The target is a type II toxin-antitoxin system PemK/MazF family toxin from Deinococcus.

Target sequence: MTSLIGAVLKVDLPEARPRGIEQARPRPAIVVGVPDLIAPQKYPGLIVVPLTSKVEKYGDFDRRLYPILPQDVGGLTTVSIALCPQVRFIGASRVQAYLGHLPADDIEIIRAALRQMLAL

Starting nanobody, numbered sequentially rather than by an antibody scheme: QVQLVESGGGLVQAGGSLRLSCAASGSTYPPDFMGWYRQAPGKQRDFLAVILIGGSTNYADSVKGRFTISRDNAKNTAYLQMNSLKVEDTAVYYCAAMLLAGGGSVYWGQGTQVTVSS

This is the structural model for those sequences.
């Protein structure tokens, strides 16, 4: 058995309205929260950080908030950037696949970013 | 504790078909999704297909049109019907299940070998 925290999922992110900088359409995302760990949820879902393979678009962004994940970890097939500022809830029905699981060191980098960003 | 047991693997000629089964035991609730994966030697485990508790399915492009996933929620069992098999489909095939209820967990089966000969 493996916890869902640190899981890499393919998720179907809806297009923002109005259109903005938020990630959309099917893409990998990292599970960083599982509300059901606290209590059963009426609206089941997960807290995720979306990934992007557009490394050059984020090339000079602060790696503390935009960590790089190498290809071949967690079932990823390309170098990816975790978009920690775009952490969000998704409903369970948006999960399209389980791709793999991040190593503990990569999970901790993302968790540290979230902790600081959320003042926890 | 949930356990997953795959069955139905074996040796098959190219162009042939196999049906894999994955039985989930030890869970009071049906898994939120069940999926099939495969791993060839020296490669990472590849996603193939998933079926959600409500019946929705998604497939990897490499198997779309040839493989069909289904589930029987009364038996907590998922199936993978594999048609038009190719030598490239040779791998160990794994079943996985995800349960959100109970704090969120992923379970894996032990794997079943599928060998496609030309």
């Amino acid at each position: 058995m493996t916890s869902l925290i640190g899981a890499v999922l393919k998720v179907d992110l809806p297009e923002a309205r109005p259109r903005g900088i938020e990630q959309a359409r099917p893409r990998p995302a990292i599970v960083v929260g599982v509300p059901d760990l606290i209590a059963p949820q009426k609206y089941p879902g997960l807290i995720v950080v979306p990934l992007t393979s557009k490394v050059e678009k984020y090339g000079d962004f602060d790696r503390r908030l935009y960590p790089i994940l190498p290809q071949d970890v967690g079932g990823l097939t390309t170098v990816s950037i975790a978009l920690c500022p775009q952490v969000r809830f998704i409903g369970a029905s948006r999960v399209q696949a389980y791709l793999g699981h991040l190593p503990a060191d990569d999970i901790e980098i993302i968790r540290a970013a979230l902790r600081q960003m959320l003042a926890l | 504790q949930v356990q997953l047991v795959e069955s139905g693997g074996g040796l098959v000629q190219a162009g042939g078909s196999l049906r894999l089964s994955c039985a989930a035991s030890g869970s009071t609730y049906p898994p939120d999704f069940m999926g099939w994966y495969r791993q060839a030697p020296g490669k990472q485990r590849d996603f193939l297909a998933v079926i959600l508790i409500g019946g929705s399915t998604n497939y990897a492009d490499s198997v779309k049109g040839r493989f069909t996933i289904s589930r029987d929620n009364a038996k907590n069992t998922a199936y993978l019907q594999m048609n038009s098999l190719k030598v490239e489909d040779t791998a160990v095939y794994y079943c996985a299940a995800m349960l959100l209820a109970g704090g969120g967990s992923v379970y894996w089966g032990q794997g079943t070998q599928v060998t496609v000969s030309s």

All structures here, and all verdicts on whether an edit strengthens, weakens or maintains binding, are computed rather than measured.

## Variant 1: G104L/V106Y

Two CDR3 residues grow, glycine to leucine and valine to tyrosine. Their original contacts are unknown because the starting nanobody cannot be placed reliably on the toxin. Predicted affinity is lower, so the start remains the current lead. The variant's placement is also uncertain, leaving no contacts to explain the drop.

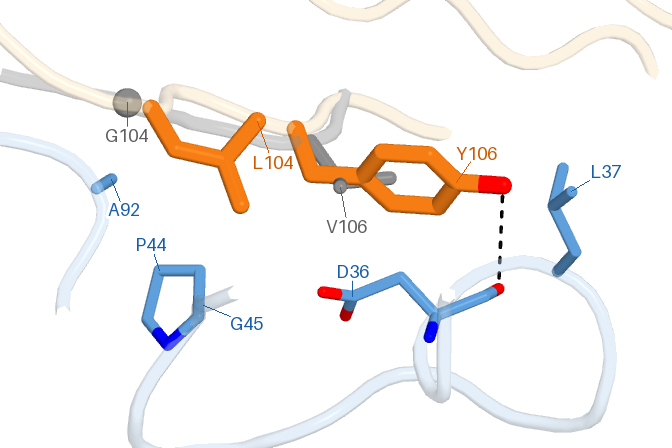
G104L/V106Y with the old binder laid onto the new pose: old side chains gray, new ones orange, and target D36, L37, P44, G45 and A92 blue. In every panel, a dashed line is a polar contact in that particular model; the text counts only contacts that most of the models share.

## Variant 2: L100I

CDR3's L100, also without reliable contacts, becomes its isomer isoleucine. The edit is predicted to be helpful and joins the current lead. A credible pose emerges, with I100 against target P44, L46 and A92. Branching closer to the backbone may fit this hydrophobic patch better or steady the loop.

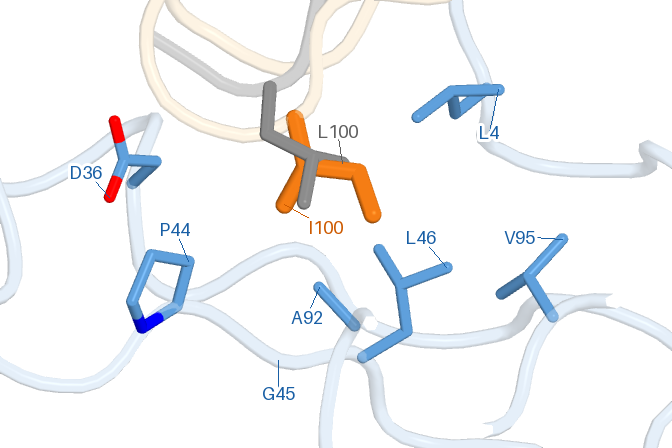
L100I among target residues including P44, L46 and A92.

## Variant 3: D32T/G104K

In the current lead, D32 of CDR1 grazes target A92, while G104 shares a backbone hydrogen bond with target L4. With threonine and lysine in their places, predicted affinity is far lower, and both edits are dropped. The pose becomes uncertain again. Lysine may disturb the backbone pairing, but either edit could be responsible.

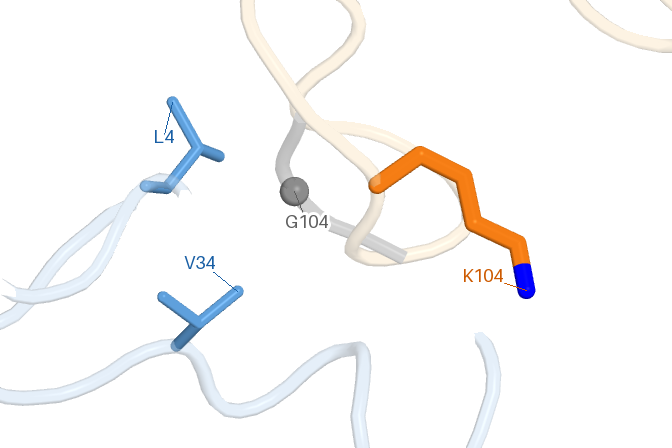
G104K with target L4 and V34.

## Variant 4: S105Y

Tyrosine replaces S105, a CDR3 serine resting against target M1. Predicted affinity is higher, making this the current lead. Y105 lies against target S3, and its broad ring probably offers the toxin's N-terminal stretch more surface than serine can.

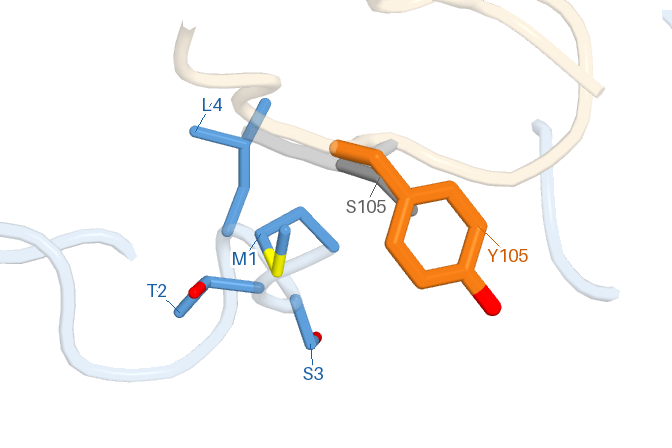
S105Y beside target M1, T2, S3 and L4.

## Variant 5: L52W

L52 in CDR2 only brushes target S93 and V95. Enlarging it to tryptophan is predicted to be harmful, so leucine stays. W52 does settle against target A92 and S93, but binder F33 loses its contact with target Y98. The bulky ring may gain local packing at a neighbor's expense.

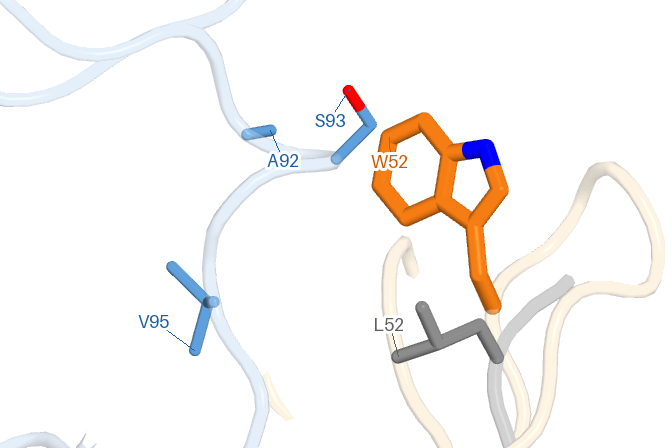
L52W with target A92, S93 and V95.

## Variant 6: V50G/I100V

Both edits trim side chains. V50 in CDR2 skims target Q96, and I100 sits against target P44, G45, L46 and A92. The pair is predicted to be helpful and is carried forward.

V100 covers the same patch, while G50 has no lasting target contact. Binder F33 trades target V95 for Q96, binder L52 also reaches Q96, and framework F47 meets target L99. Less bulk may let the surrounding surface settle, though neither edit can be credited alone.

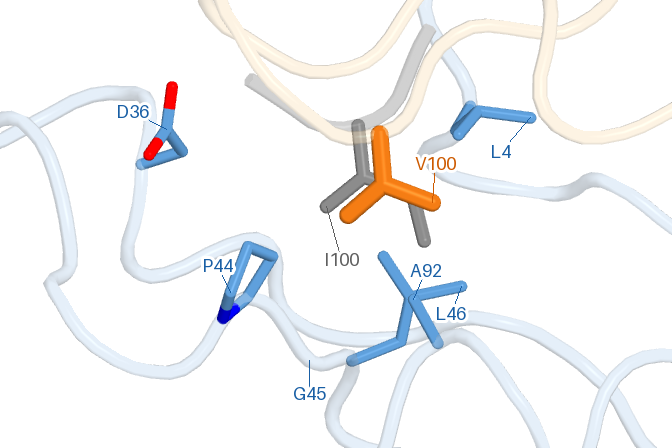
I100V among target residues including P44, G45, L46 and A92.

## Variant 7: L99D/Y107P

In CDR3, L99 lightly touches target L4, and Y107 leans on target M1. Swapping them for aspartate and proline is predicted to be very harmful, and the current lead stands.

The pose shifts, leaving D99 against target M1 and P107 just reaching target T2. New contacts form, including a backbone bond from binder G103 to target L4, but binder F33, F47 and L52 each lose packing. A charge among nonpolar groups or proline's backbone constraint could be the cause.

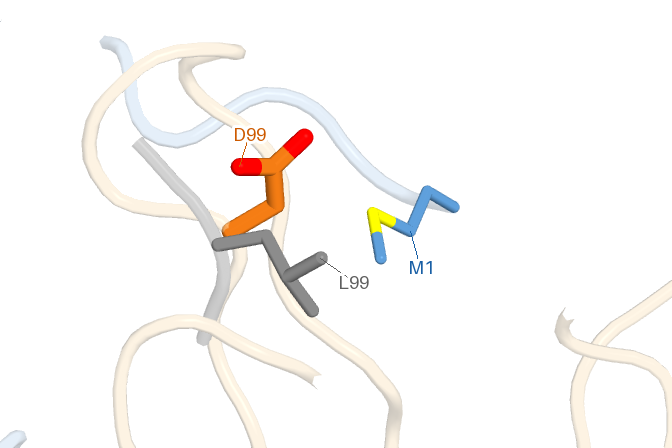
Binder edit L99D beside target M1.

## Variant 8: G104M

Methionine replaces G104, the backbone partner of target L4. The edit is predicted to be harmless, but brings no clear gain and is not kept. M104 nestles against target L4, P44, G45 and L46, and binder N58 gains hydrogen bonds to target K10 and Q96. Meanwhile, the backbone bond to L4 goes, binder V100 loses target G45 and L46, and binder G102 releases target D36. Gains and losses appear to cancel.

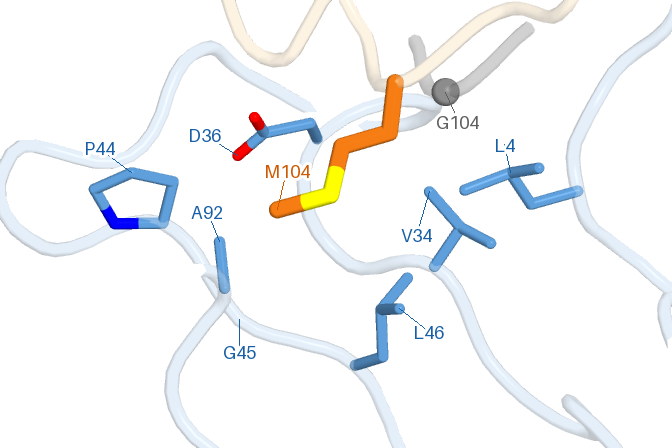
G104M among target residues including L4, P44, G45 and L46.

## Variant 9: M98L

M98 in CDR3 contacts target L4 and V95. With leucine there, predicted affinity is about the same, and the current lead keeps methionine. L98 retains only L4, while binder F47 and L52 lose contact with target L99 and Q96, respectively. Those contacts seem dispensable here, with another hydrophobic side chain still covering L4.

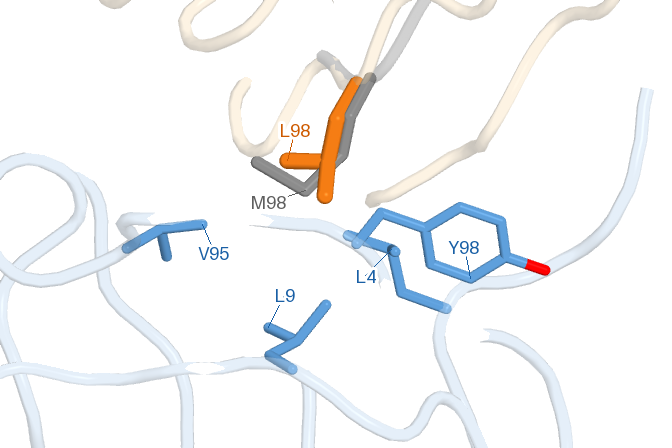
M98L with target L4, L9, V95 and Y98.

## Variant 10: G102K

The backbone of CDR3's G102 hydrogen-bonds to target D36. A lysine here is predicted to be harmful and is discarded. The bond survives and binder A101 gains contact with target P44, yet no salt bridge to D36 appears. The contacts do not explain the loss, though the loop may depend on glycine's flexibility.

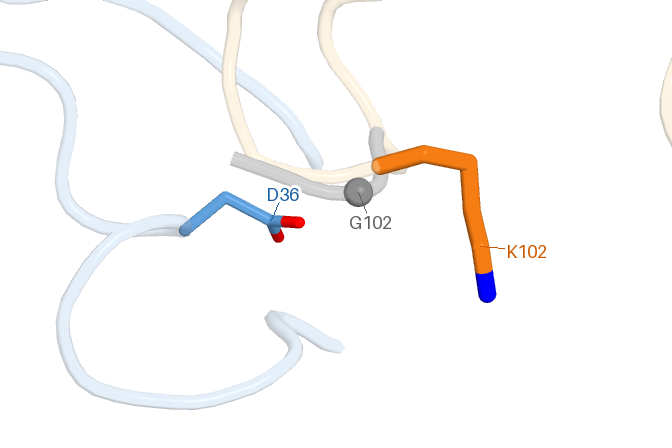
G102K beside target D36.

## Variant 11: G103P

Next door, G103 also bonds to target D36 through its backbone. Predicted affinity is lower with proline, so glycine remains. P103 makes only glancing contact with target V34 and L37, although binder A101 picks up target P44. Proline has no backbone NH to donate, which likely accounts for the missing bond to D36.

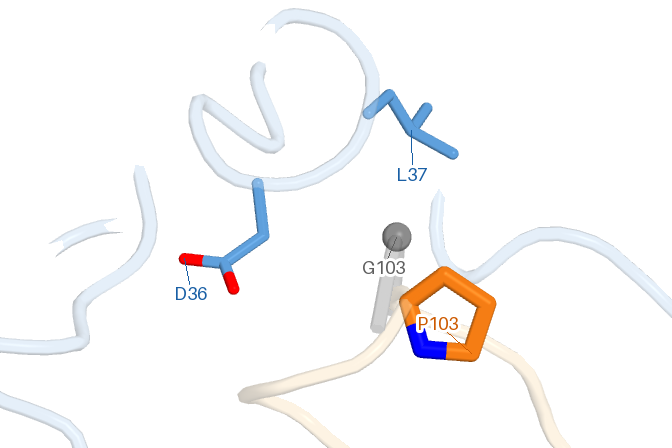
G103P with target D36 and L37.

## Variant 12: G104V

Valine now takes the place of G104, whose backbone pairs with target L4. Predicted affinity is much lower, and the edit is rejected. The nanobody can no longer be positioned with confidence. Since methionine is tolerated, size alone is an unlikely cause. Valine branches right beside the backbone, where space may be tight.

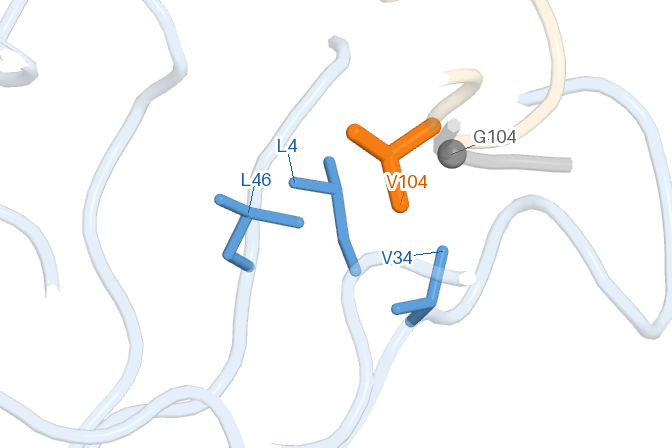
G104V laid onto the earlier design's pose, with target L4, V34 and L46.

## Variant 13: F33N

F33 in CDR1 spreads its ring across target Q96, A97 and Y98. Exchanging it for the smaller, polar asparagine is predicted to be helpful, and this variant becomes the current lead.

N33 hydrogen-bonds to the backbone of target V95 and Q96. Binder D32, N58 and M98 gain packing with target A92, Q96 and A97, respectively, while binder F47 and L52 lose some. This target strand apparently has exposed backbone groups that an amide can satisfy and a phenyl ring cannot.

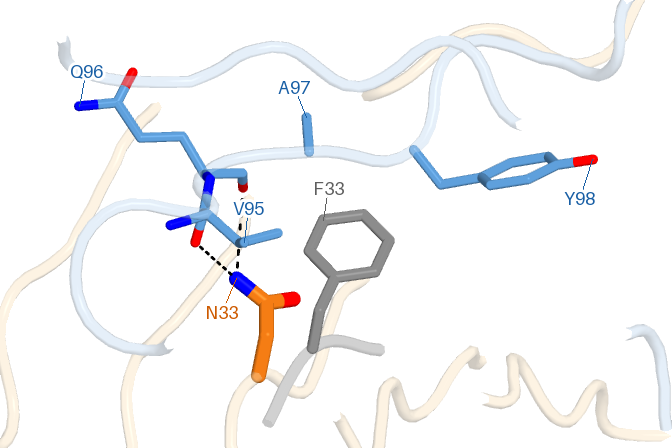
F33N alongside target V95, Q96, A97 and Y98.

## Variant 14: L52W

Tryptophan returns at position 52, where leucine now rests against target S93. Predicted affinity is again lower, and L52 stays. W52 simply touches the same serine, so the contacts offer no explanation. Still, the same result in two backgrounds suggests that the large ring fits poorly.

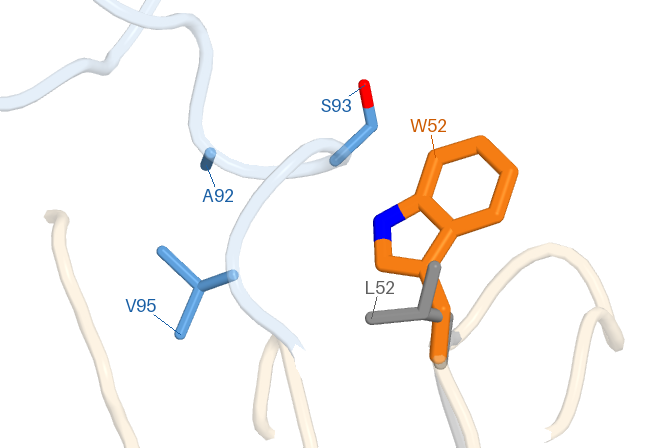
L52W near target A92, S93 and V95.

## Variant 15: L52W/A101R

This variant combines tryptophan at L52, which contacts target S93, with arginine at CDR3's A101, which contacts target P44. Together they are predicted to be very harmful, and neither is kept. Both new residues hold the old partners, but binder D32 loses target A92, and binder M98 trades target A97 for L9. The added bulk may unsettle nearby packing.

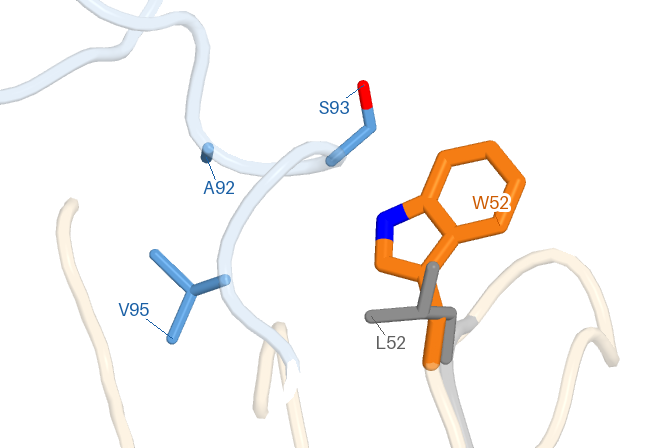
The L52W edit of the pair, with target A92, S93 and V95.

## Variant 16: N58R

N58 in CDR2 lies against target Q96. Arginine gives a lower predicted affinity, leaving the current lead unchanged. R58 keeps that packing and adds a hydrogen bond to Q96, but it also brings a positive charge close to target K10. Repulsion probably outweighs the new bond.

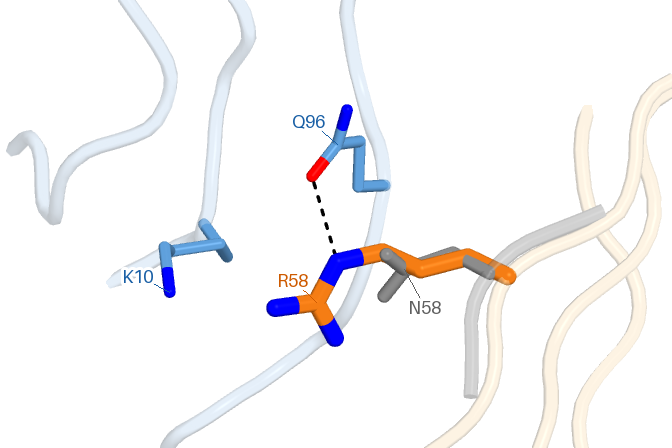
N58R with target K10 and Q96.

## Variant 17: A101R

Arginine replaces A101, the neighbor of target P44, this time as the only edit. It is predicted to be harmless, though it is not adopted. R101 still meets P44, and binder Y105 gains contact with target T2. The steep drop in variant 15 therefore seems to come from tryptophan and its combination with arginine.

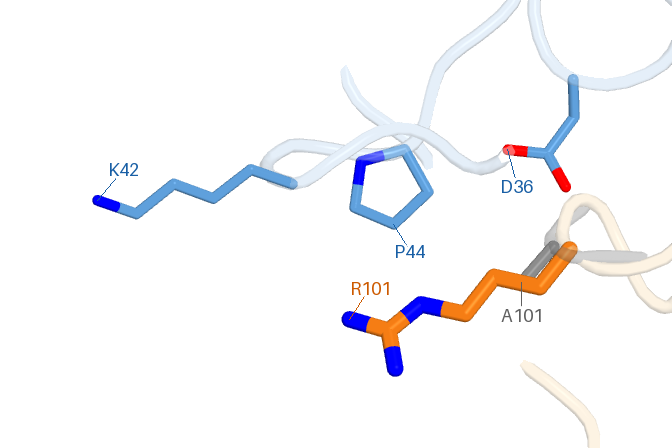
A101R with target D36, K42 and P44.

## Variant 18: N33H

Histidine replaces N33, which bonds to the backbone of target V95 and Q96. Predicted affinity hardly moves, and asparagine stays. H33 keeps the Q96 bond and presses against both residues, while binder M98 and V106 lose some packing. A polar side chain that can bond to this backbone looks like the useful shared feature.

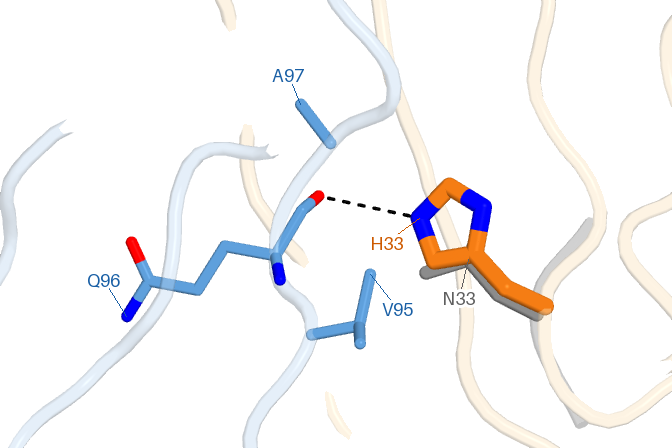
N33H alongside target V95, Q96 and A97.

## Variant 19: Y107F

This edit removes the hydroxyl from CDR3's Y107, which sits against target M1. The change is predicted to be harmless, and the current lead is retained. F107 makes the same contact, suggesting that the ring does the work.

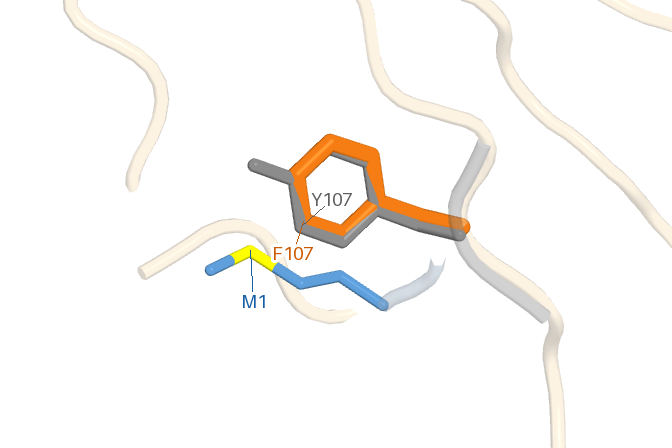
Y107F beside target M1.

## What this target wants

The best design is variant 13, carrying F33N/V50G/L100V/S105Y, with a confidently modelled interface and far higher predicted affinity than the start.

Final sequence: QVQLVESGGGLVQAGGSLRLSCAASGSTYPPDNMGWYRQAPGKQRDFLAGILIGGSTNYADSVKGRFTISRDNAKNTAYLQMNSLKVEDTAVYYCAAMLVAGGGYVYWGQGTQVTVSS

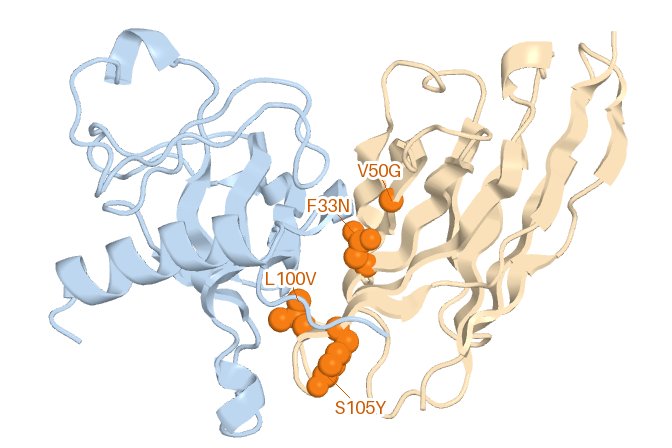
The whole final complex, with the target pale blue, the binder pale orange and side chains that differ from the start as orange spheres.

The predictions favor a CDR3 that runs along the toxin's N-terminus. Binder G104 and V106 pair with the backbone of target L4 and T2, while aromatic rings at binder positions 105 and 107 cover target M1 and S3. Position 100 suits a compact, beta-branched hydrophobic residue against target P44, G45, L46 and A92. Glycines are favored at 102 and 103, where the loop's backbone meets target D36.

Along target V95 to Y98, the predictions favor a hydrogen-bonding asparagine or histidine at binder position 33 and a hydrophobic residue at 98. Framework Y37, F47 and W108 also contact this stretch, though their importance is untested. Glycine at 50 has support only as half of a pair.

The binder edits to avoid, by these predictions, are tryptophan at 52, arginine at 58 near target K10, lysine at 102, proline at 103 and valine at 104. The pairs G104L/V106Y, D32T/G104K and L99D/Y107P are also disfavored, although their individual effects remain unresolved.